Mutating a minibinder against bacterial inorganic diphosphatase

The starting design is a helical minibinder of 63 residues that rests two helices and an acidic N-terminal loop against its target, a bacterial inorganic diphosphatase.

Target sequence: MAAKTSAAKHPIARLQARDPDTGDLNVVIDTPQGSRNKFTWDEEHQVFKLAGILPVGAVFPYDFGYVPCTVGGDGDPLDVLVLMDEPAFAGCLVPSRLIGVIEAEQTEEGETRRNDRLIAVAVKSHRHRDVRTLDDLRPHTIEEIEHFFVSYNEAKGKEFEPLGRHGPKRAARLVEKGRRSFANERE

Starting design: DDDDDDNNEEYIEIYELWRAVMKKLKKEGDEKLLAKLEQLWFDYVTAGEYEKLASFLESVLSR

Co-folded model of the target and the binder:
């Protein structure tokens, strides 16, 4: 008897990395700005699941999510922080455009892997409509993001090491590389 | 890779043009040219094939 579990997928699991009509980057938000709760997609149950809770006083500084159908250096979809006018919610699809990337490594129990953070703006944002690169952001914004991830990882017994900050061209290349890696795993 | 940060202004201009042409071709229903555009975008982003992409975009806008 054939298993029924492979016959249907939640619509979120069918999303592509880019909107085929507009070219916008698809970002699925899993953890909204201001959240102490960290959520992740639960493939078995096809819902977002509470994966952890940040220490008192710590929250995600921006909407955090991933690009569907990509594979990054840690084997998971590429992570994105999205500049929004208001916080989204877990499972929200946000059409976005890249403005840069924080390239980084994460070390856990002596094992080091790439753990980059793409930076994007929601296409529909009014507040951020003129932001094109990381240099267009308020001073210290990227430094604050880096400090957040260093602290976030330290609380979990991990090291987060920023390697450098780059513009939207490098960010786009990382996305296409991640799309290629995803496709190769399906071959 | 080494020159990515040197060319962000050019990238931004090409990205906006690419989006405009994509919308034009979607409105026209031209699936063949859309597929070609998507491949040229991939080639540009990964290998820097700017001249091929630029020539294609200009030809679509001029018709």
């Amino acid at each position: 008897m054939a298993a029924k579990t492979s016959a249907a997928k939640h619509p979120i699991a069918r999303l592509q990395a880019r909107d085929p009509d507009t070219g916008d980057l698809n970002v699925v938000i899993d953890t909204p700005q201001g959240s102490r709760n960290k959520f992740t997609w639960d493939e078995e149950h096809q819902v977002f699941k509470l994966a952890g809770i940040l220490p008192v006083g710590a929250v995600f500084p921006y909407d955090f999510g991933y690009v569907p159908c990509t594979v990054g250096g840690d084997g998971d979809p590429l992570d994105v922080l999205v500049l929004m006018d208001e916080p989204a919610f877990a499972g929200c699809l946000v059409p976005s455009r890249l403005i840069g990337v924080i390239e980084a490594e994460q070390t856990e129990e002596g094992e080091t892997r790439r753990n980059d953070r793409l930076i994007a703006v929601a296409v529909k944002s009014h507040r951020h409509r003129d932001v094109r690169t990381l240099d267009d952001l308020r001073p210290h914004t990227i430094e604050e993001i880096e400090h957040f991830f260093v602290s976030y990882n330290e609380a979990k017994g991990k090291e987060f090491e920023p390697l450098g900050r780059h513009g939207p061209k490098r960010a786009a290349r990382l996305v296409e590389k991640g799309r290629r890696s995803f496709a190769n795993e399906r071959e | 890779d080494d020159d990515d940060d040197d060319n962000n202004e050019e990238y931004i201009e090409i990205y906006e043009l690419w989006r405009a042409v994509m919308k034009k071709l979607k409105k026209e229903g031209d699936e063949k040219l859309l597929a070609k555009l998507e491949q040229l975008w991939f080639d540009y982003v990964t290998a820097g094939e700017y001249e091929k992409l630029a020539s294609f975009l200009e030809s679509v806008l001029s018709r």

The binder's first helix runs from target P168 and K169, where it places N8, Y11 and I12, to the target's D21 to D24 stretch, where it places W18, R19, M22 and K26. From the second helix, F42 and V45 lean on the target helix bearing E176. In the acidic loop, D4 pairs with target R170 and R173. All structures and binding effects here are computed, and none has been tested by experiment.

1. Binder Y11, in the first helix, lies against target P168, K169 and A172. What does Y11->M do to the starting design? Result: Predicted affinity is far lower, and the variant cannot be placed reliably on the target. Methionine is hydrophobic, but its flexible chain probably cannot replace the broad face that a ring offers to proline and its neighbors. The starting design remains the current lead.

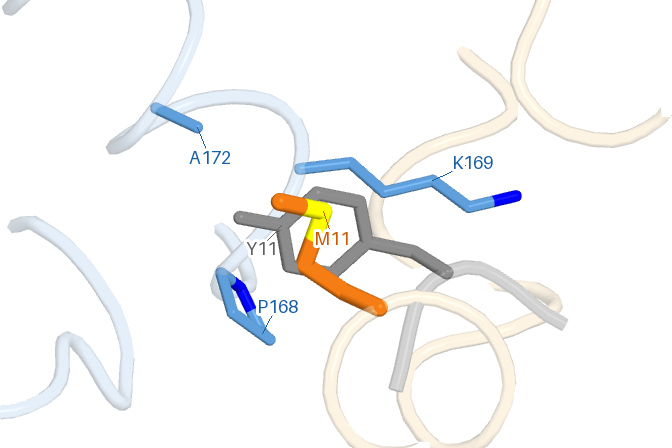
Y11->M beside target P168, K169 and A172, with the old side chain in gray, the new one in orange and target residues in blue. Only one of the repeated predictions is pictured each time, with dashes for its possible hydrogen bonds; only those that persist from model to model count as bonds in the text.

2. Farther along the first helix, R19 forms a salt bridge with target D24. How does R19->I fare? Result: Computed binding goes up, and this variant becomes the current lead. I19 rests on target G23, whose lack of a side chain leaves the backbone accessible. Elsewhere, binder E16 gains a salt bridge with target R132 and binder W41 meets target R18, although binder E31 comes near the like charge of target D21. The benefit may owe as much to this wider adjustment as to isoleucine itself.

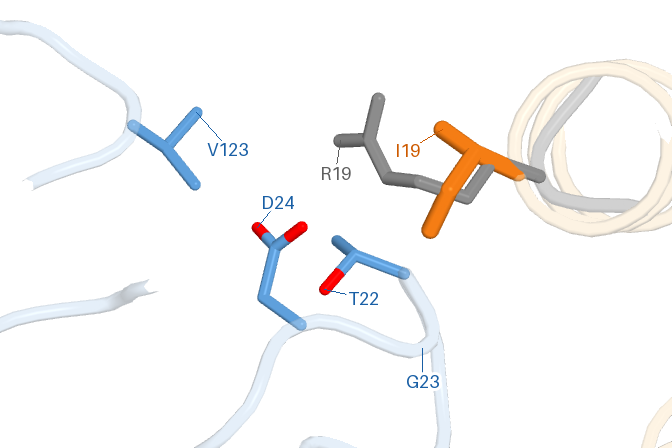
R19->I with target T22, G23, D24 and V123.

3. In the current lead, F42 on the second helix touches target E176, R179 and R180. What follows from F42->Q? Result: The variant is expected to be a much weaker binder, and no dependable bound arrangement emerges. These charged target residues also have hydrocarbon stems, which may suit a nonpolar partner better than an amide.

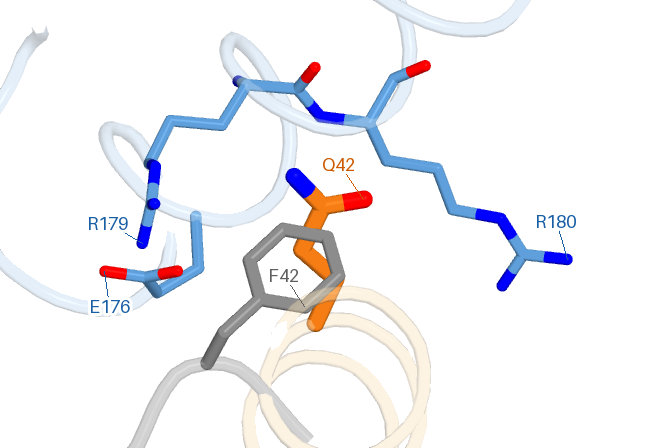
F42->Q with target E176, R179 and R180.

4. Binder Y11 still covers target P168, K169 and A172. How does Y11->N compare with the current lead? Result: It ranks far lower, with no trustworthy placement on the target. Asparagine is short and polar, so it likely leaves bare the nonpolar patch that tyrosine covers.

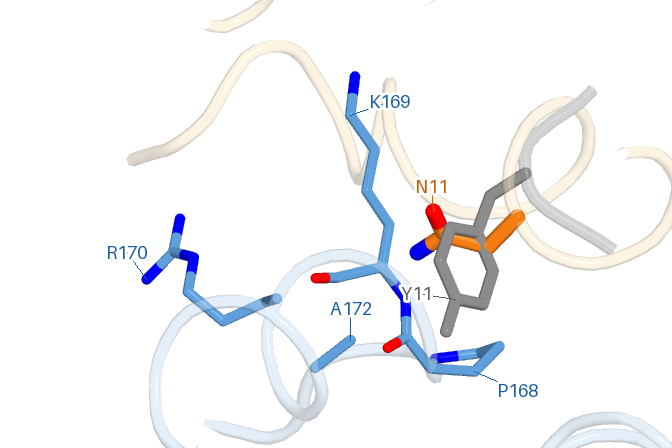
Y11->N, with the variant laid onto the earlier design's pose, near target P168, K169, R170 and A172.

5. The neighboring binder residue, I12, sits against target R132 and P168. What is the effect of I12->A? Result: Computed binding drops sharply. A12 still touches target R132 but no longer reaches P168. Binder N8 loses its hydrogen bond to the target K169 backbone, and binder D4 its salt bridge with target R170. New contacts, including a hydrogen bond from binder Y15 to target D24, do not compensate. Bulk at position 12 seems to help seat this end of the helix.

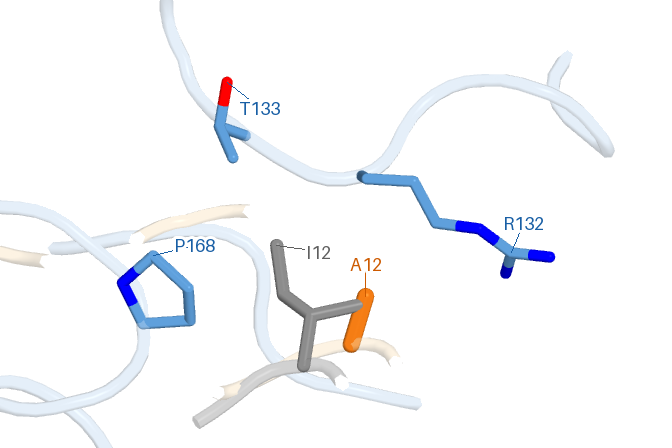
I12->A with target R132, T133 and P168.

6. In the binder's acidic loop, D5 now only grazes target H166 and G167. What happens with D5->L? Result: The mutation is predicted to be tolerated, with essentially no change, and is not kept. L5 merely brushes target K169. Neither side chain is much engaged, which probably explains the indifference.

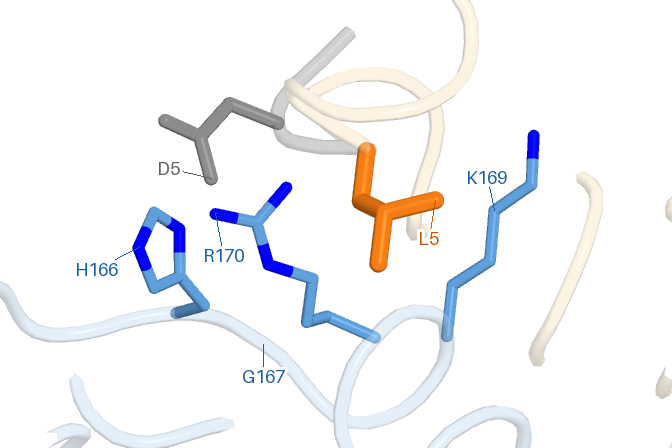
D5->L with target H166, G167, K169 and R170.

7. Binder D1 skims target R173, Y11 covers the target patch around P168, and E38 on the second helix forms a salt bridge with target R179. What do D1->G, Y11->S and E38->Q do together? Result: Predicted affinity is much lower, and the binding geometry becomes uncertain. Losing the tyrosine ring is a plausible cause, given the earlier variants at that position, but its effect cannot be separated from the removal of two negative charges.

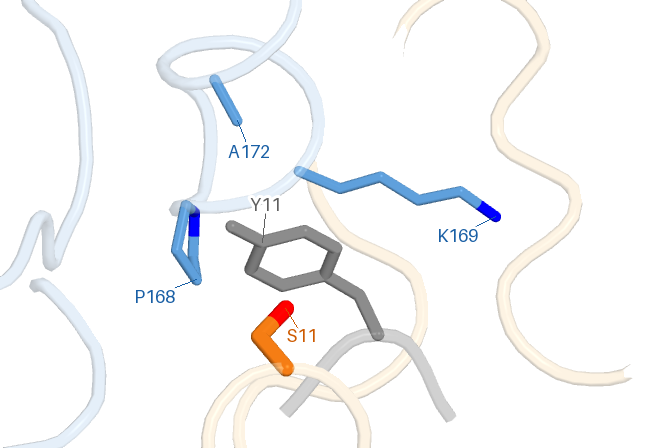
Y11->S with target P168, K169 and A172.

8. On the first helix, E16 pairs with target R132. How does the charge reversal E16->K turn out? Result: It is predicted to be severely damaging, and no convincing complex forms in the model. Lysine puts a positive charge where an acid faced arginine, presumably turning attraction into repulsion.

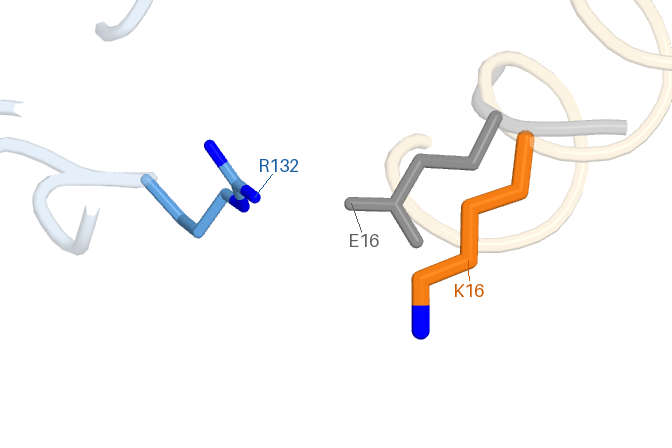
E16->K with target R132.

9. Binder E16 pairs with target R132, I19 rests on target G23, and W41 lies against target R18 and E176, hydrogen bonding to the latter. What comes of combining E16->Y, I19->K and W41->E? Result: The variant ranks far below the current lead. Y16 lies along target R132 and hydrogen bonds to it, K19 forms a salt bridge with target D24, and E41 sits near the like charge of target E176. That repulsion, the missing tryptophan ring and the lost charge at position 16 could all contribute.

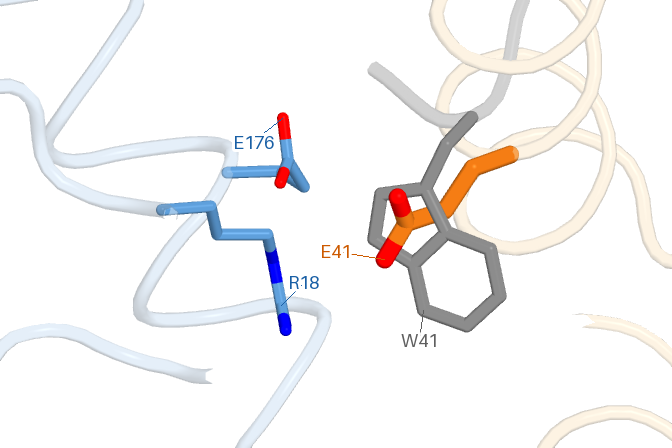
W41->E with target R18 and E176.

10. Binder E38 reaches from the second helix to pair with target R179. What does E38->P do? Result: Computed binding goes down steeply. P38 hardly reaches target R179, while binder D4 loses its salt bridge with target R170 and binder W18 its contact with target R18. Proline removes the charge and tends to distort helices, so both effects may be at work.

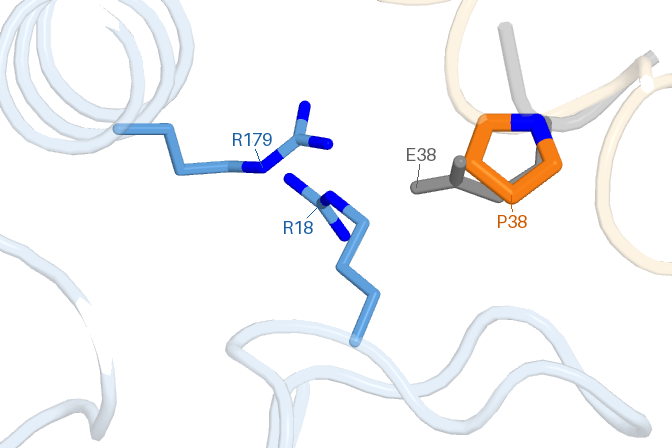
E38->P with target R18 and R179.

11. Early in the first helix, N8 touches target G167 and P168 and hydrogen bonds to the target K169 backbone. How does N8->D compare? Result: Predicted affinity is higher, and the mutation joins R19->I in the current lead. D8 makes the same contacts, so these alone do not explain the gain. A negative charge may suit the start of the target helix, with its exposed backbone NH groups and nearby basic residues.

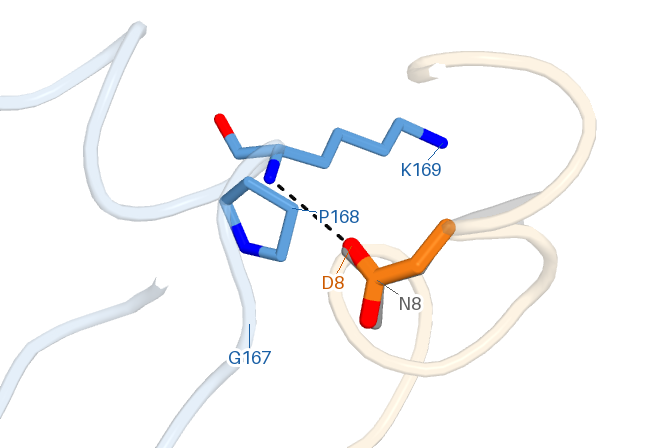
N8->D with target G167, P168 and K169.

12. Binder I12 remains against target R132 and P168. What changes with I12->L? Result: The variant ranks about the same, and the current lead keeps isoleucine. L12 holds both contacts. The acidic loop gains interactions with target K169 and R170, while binder W18 loses target R18. Taken with the alanine variant, this suggests that hydrophobic bulk matters more here than exact branching.

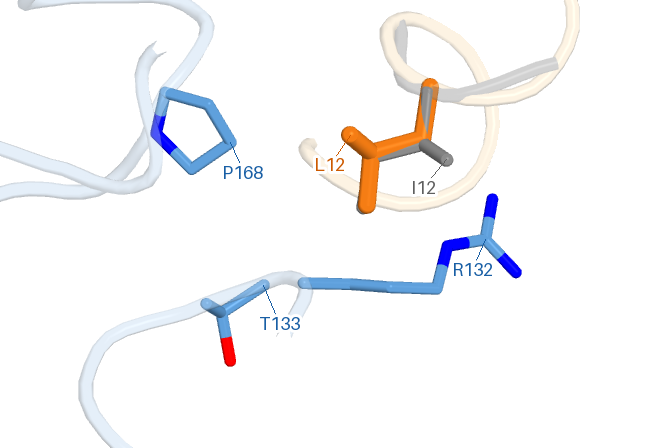
I12->L with target R132, T133 and P168.

13. Binder E16 pairs with target R132, F42 lies on target E176, R179 and R180, and K52 in the third helix has no lasting target contact. What is the outcome of E16->D, F42->I and K52->P together? Result: The variant is expected to be a stronger binder, and all three mutations enter the current lead. D16 keeps the salt bridge, I42 only grazes target R18, E176 and R179, and P52 still has no steady partner. Binder D5 gains salt bridges with target R170 and R173, while D8 trades its contacts with target G167, P168 and K169 for one with T133. The new charge pairs may help, but no single mutation can take the credit.

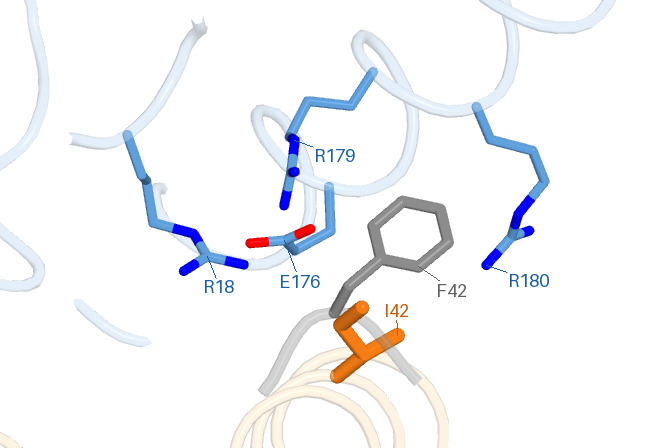
F42->I with target R18, E176, R179 and R180.

14. In this new lead, Y11 again covers target P168, K169 and A172. Where does Y11->L rank? Result: It ranks lower, so tyrosine stays. L11 touches target P168 and K169 but misses A172, and binder D8 returns to target G167 and P168. Leucine appears to replace only part of the ring's surface. The penalty is milder than with methionine or asparagine, though those were tried in different backgrounds.

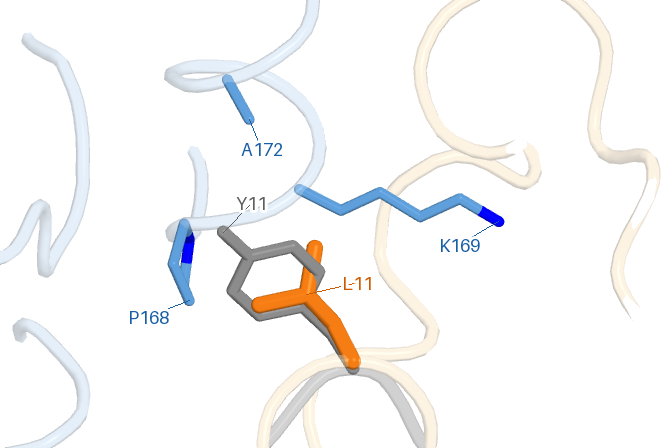
Y11->L with target P168, K169 and A172.

15. Binder E10 brushes target K169, E38 now forms salt bridges with target R18 and R179, and Y44 leans on target K169. What do E10->M, E38->L and Y44->F do as a set? Result: Predicted affinity is far lower. The binder shifts on the target, and none of the new side chains holds a steady contact. Binder D5 also loses its salt bridges, and D8 leaves target T133. Removing two acids and a hydroxyl probably spoils the match to this basic surface, although their separate shares are unknown.

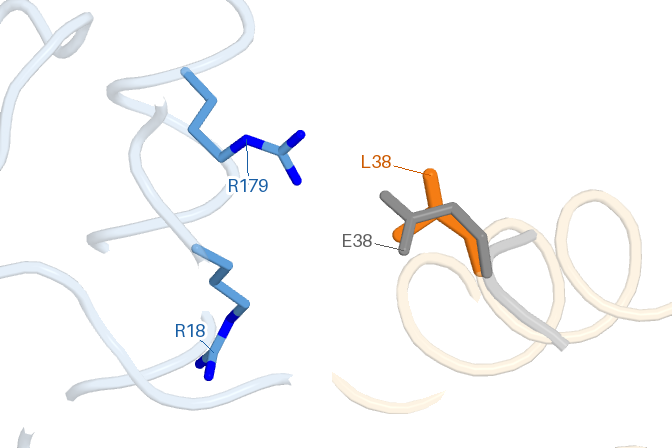
E38->L with target R18 and R179.

16. Binder I19 rests on target G23. What happens when I19->R restores the starting residue? Result: Computed binding is about level, and the current lead retains isoleucine. R19 regains the salt bridge with target D24 and hydrogen bonds to the target T22 backbone. These polar contacts may offset the lost packing, and isoleucine's earlier advantage seems to depend on the rest of the design.

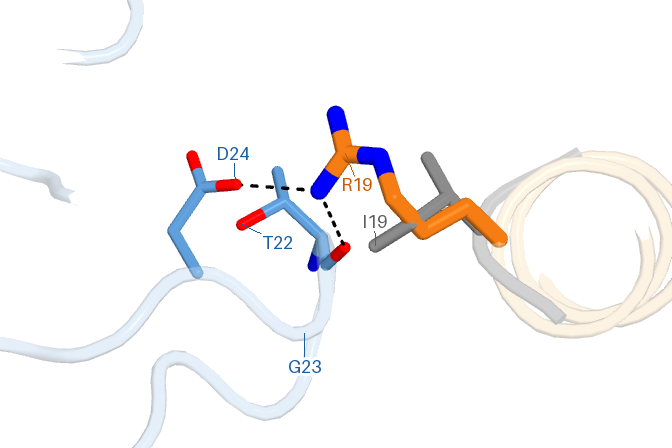
I19->R with target T22, G23 and D24.

17. Binder I42 has only glancing contact with target R18, E176 and R179. How does the reversion I42->F fare? Result: Predicted affinity is essentially unchanged, so isoleucine stays. F42 settles against target E176 and R180, the backbone of binder V45 hydrogen bonds to target R173, and binder K23 replaces M22 against target T22. Either hydrophobic residue appears to serve, which suggests that F42->I alone does not account for the gain in variant 13.

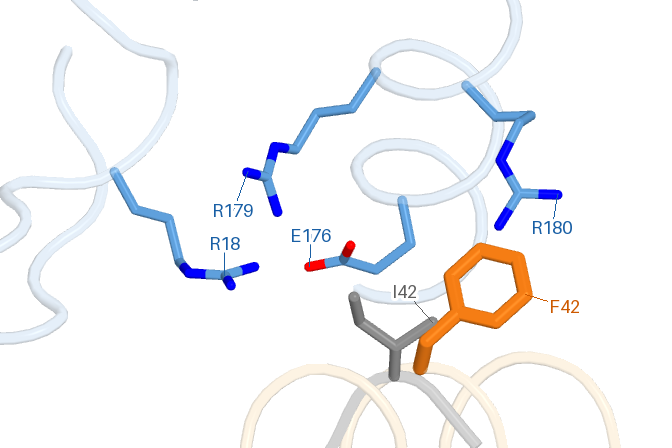
I42->F with target R18, E176, R179 and R180.

The best design overall is variant 13, which carries N8->D, E16->D, R19->I, F42->I and K52->P. Its predicted affinity is far higher than that of the starting design, and its interface is modeled with confidence.

Final design: DDDDDDNDEEYIEIYDLWIAVMKKLKKEGDEKLLAKLEQLWIDYVTAGEYEPLASFLESVLSR

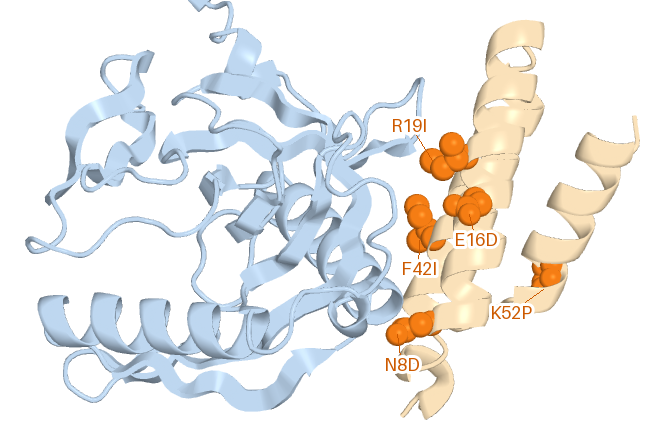
The whole final complex, with the target in pale blue, the binder in pale orange and side chains that differ from the start as orange spheres.

Against this target, the predictions favor hydrophobic anchors flanked by acids. On the binder's first helix, position 11 prefers tyrosine over every replacement tried, covering target P168, K169 and A172. Position 12 needs the bulk of isoleucine or leucine beside target R132. On the second helix, position 42 accepts phenylalanine or isoleucine. Position 19 is more permissive, with isoleucine favored at first and arginine comparable in the final background.

The favored acids are aspartate at binder position 8, an acidic residue at 16 facing target R132, and glutamate at 38 facing target R18 and R179, though the evidence at 38 comes only from a proline and from combined mutations. The predictions argue against shrinking positions 11 or 12, or placing glutamine at 42, lysine at 16 or proline at 38. Less directly, they also discourage putting an acid at position 41 beside target E176, or stripping polar groups from the face that meets the target's arginines and lysines.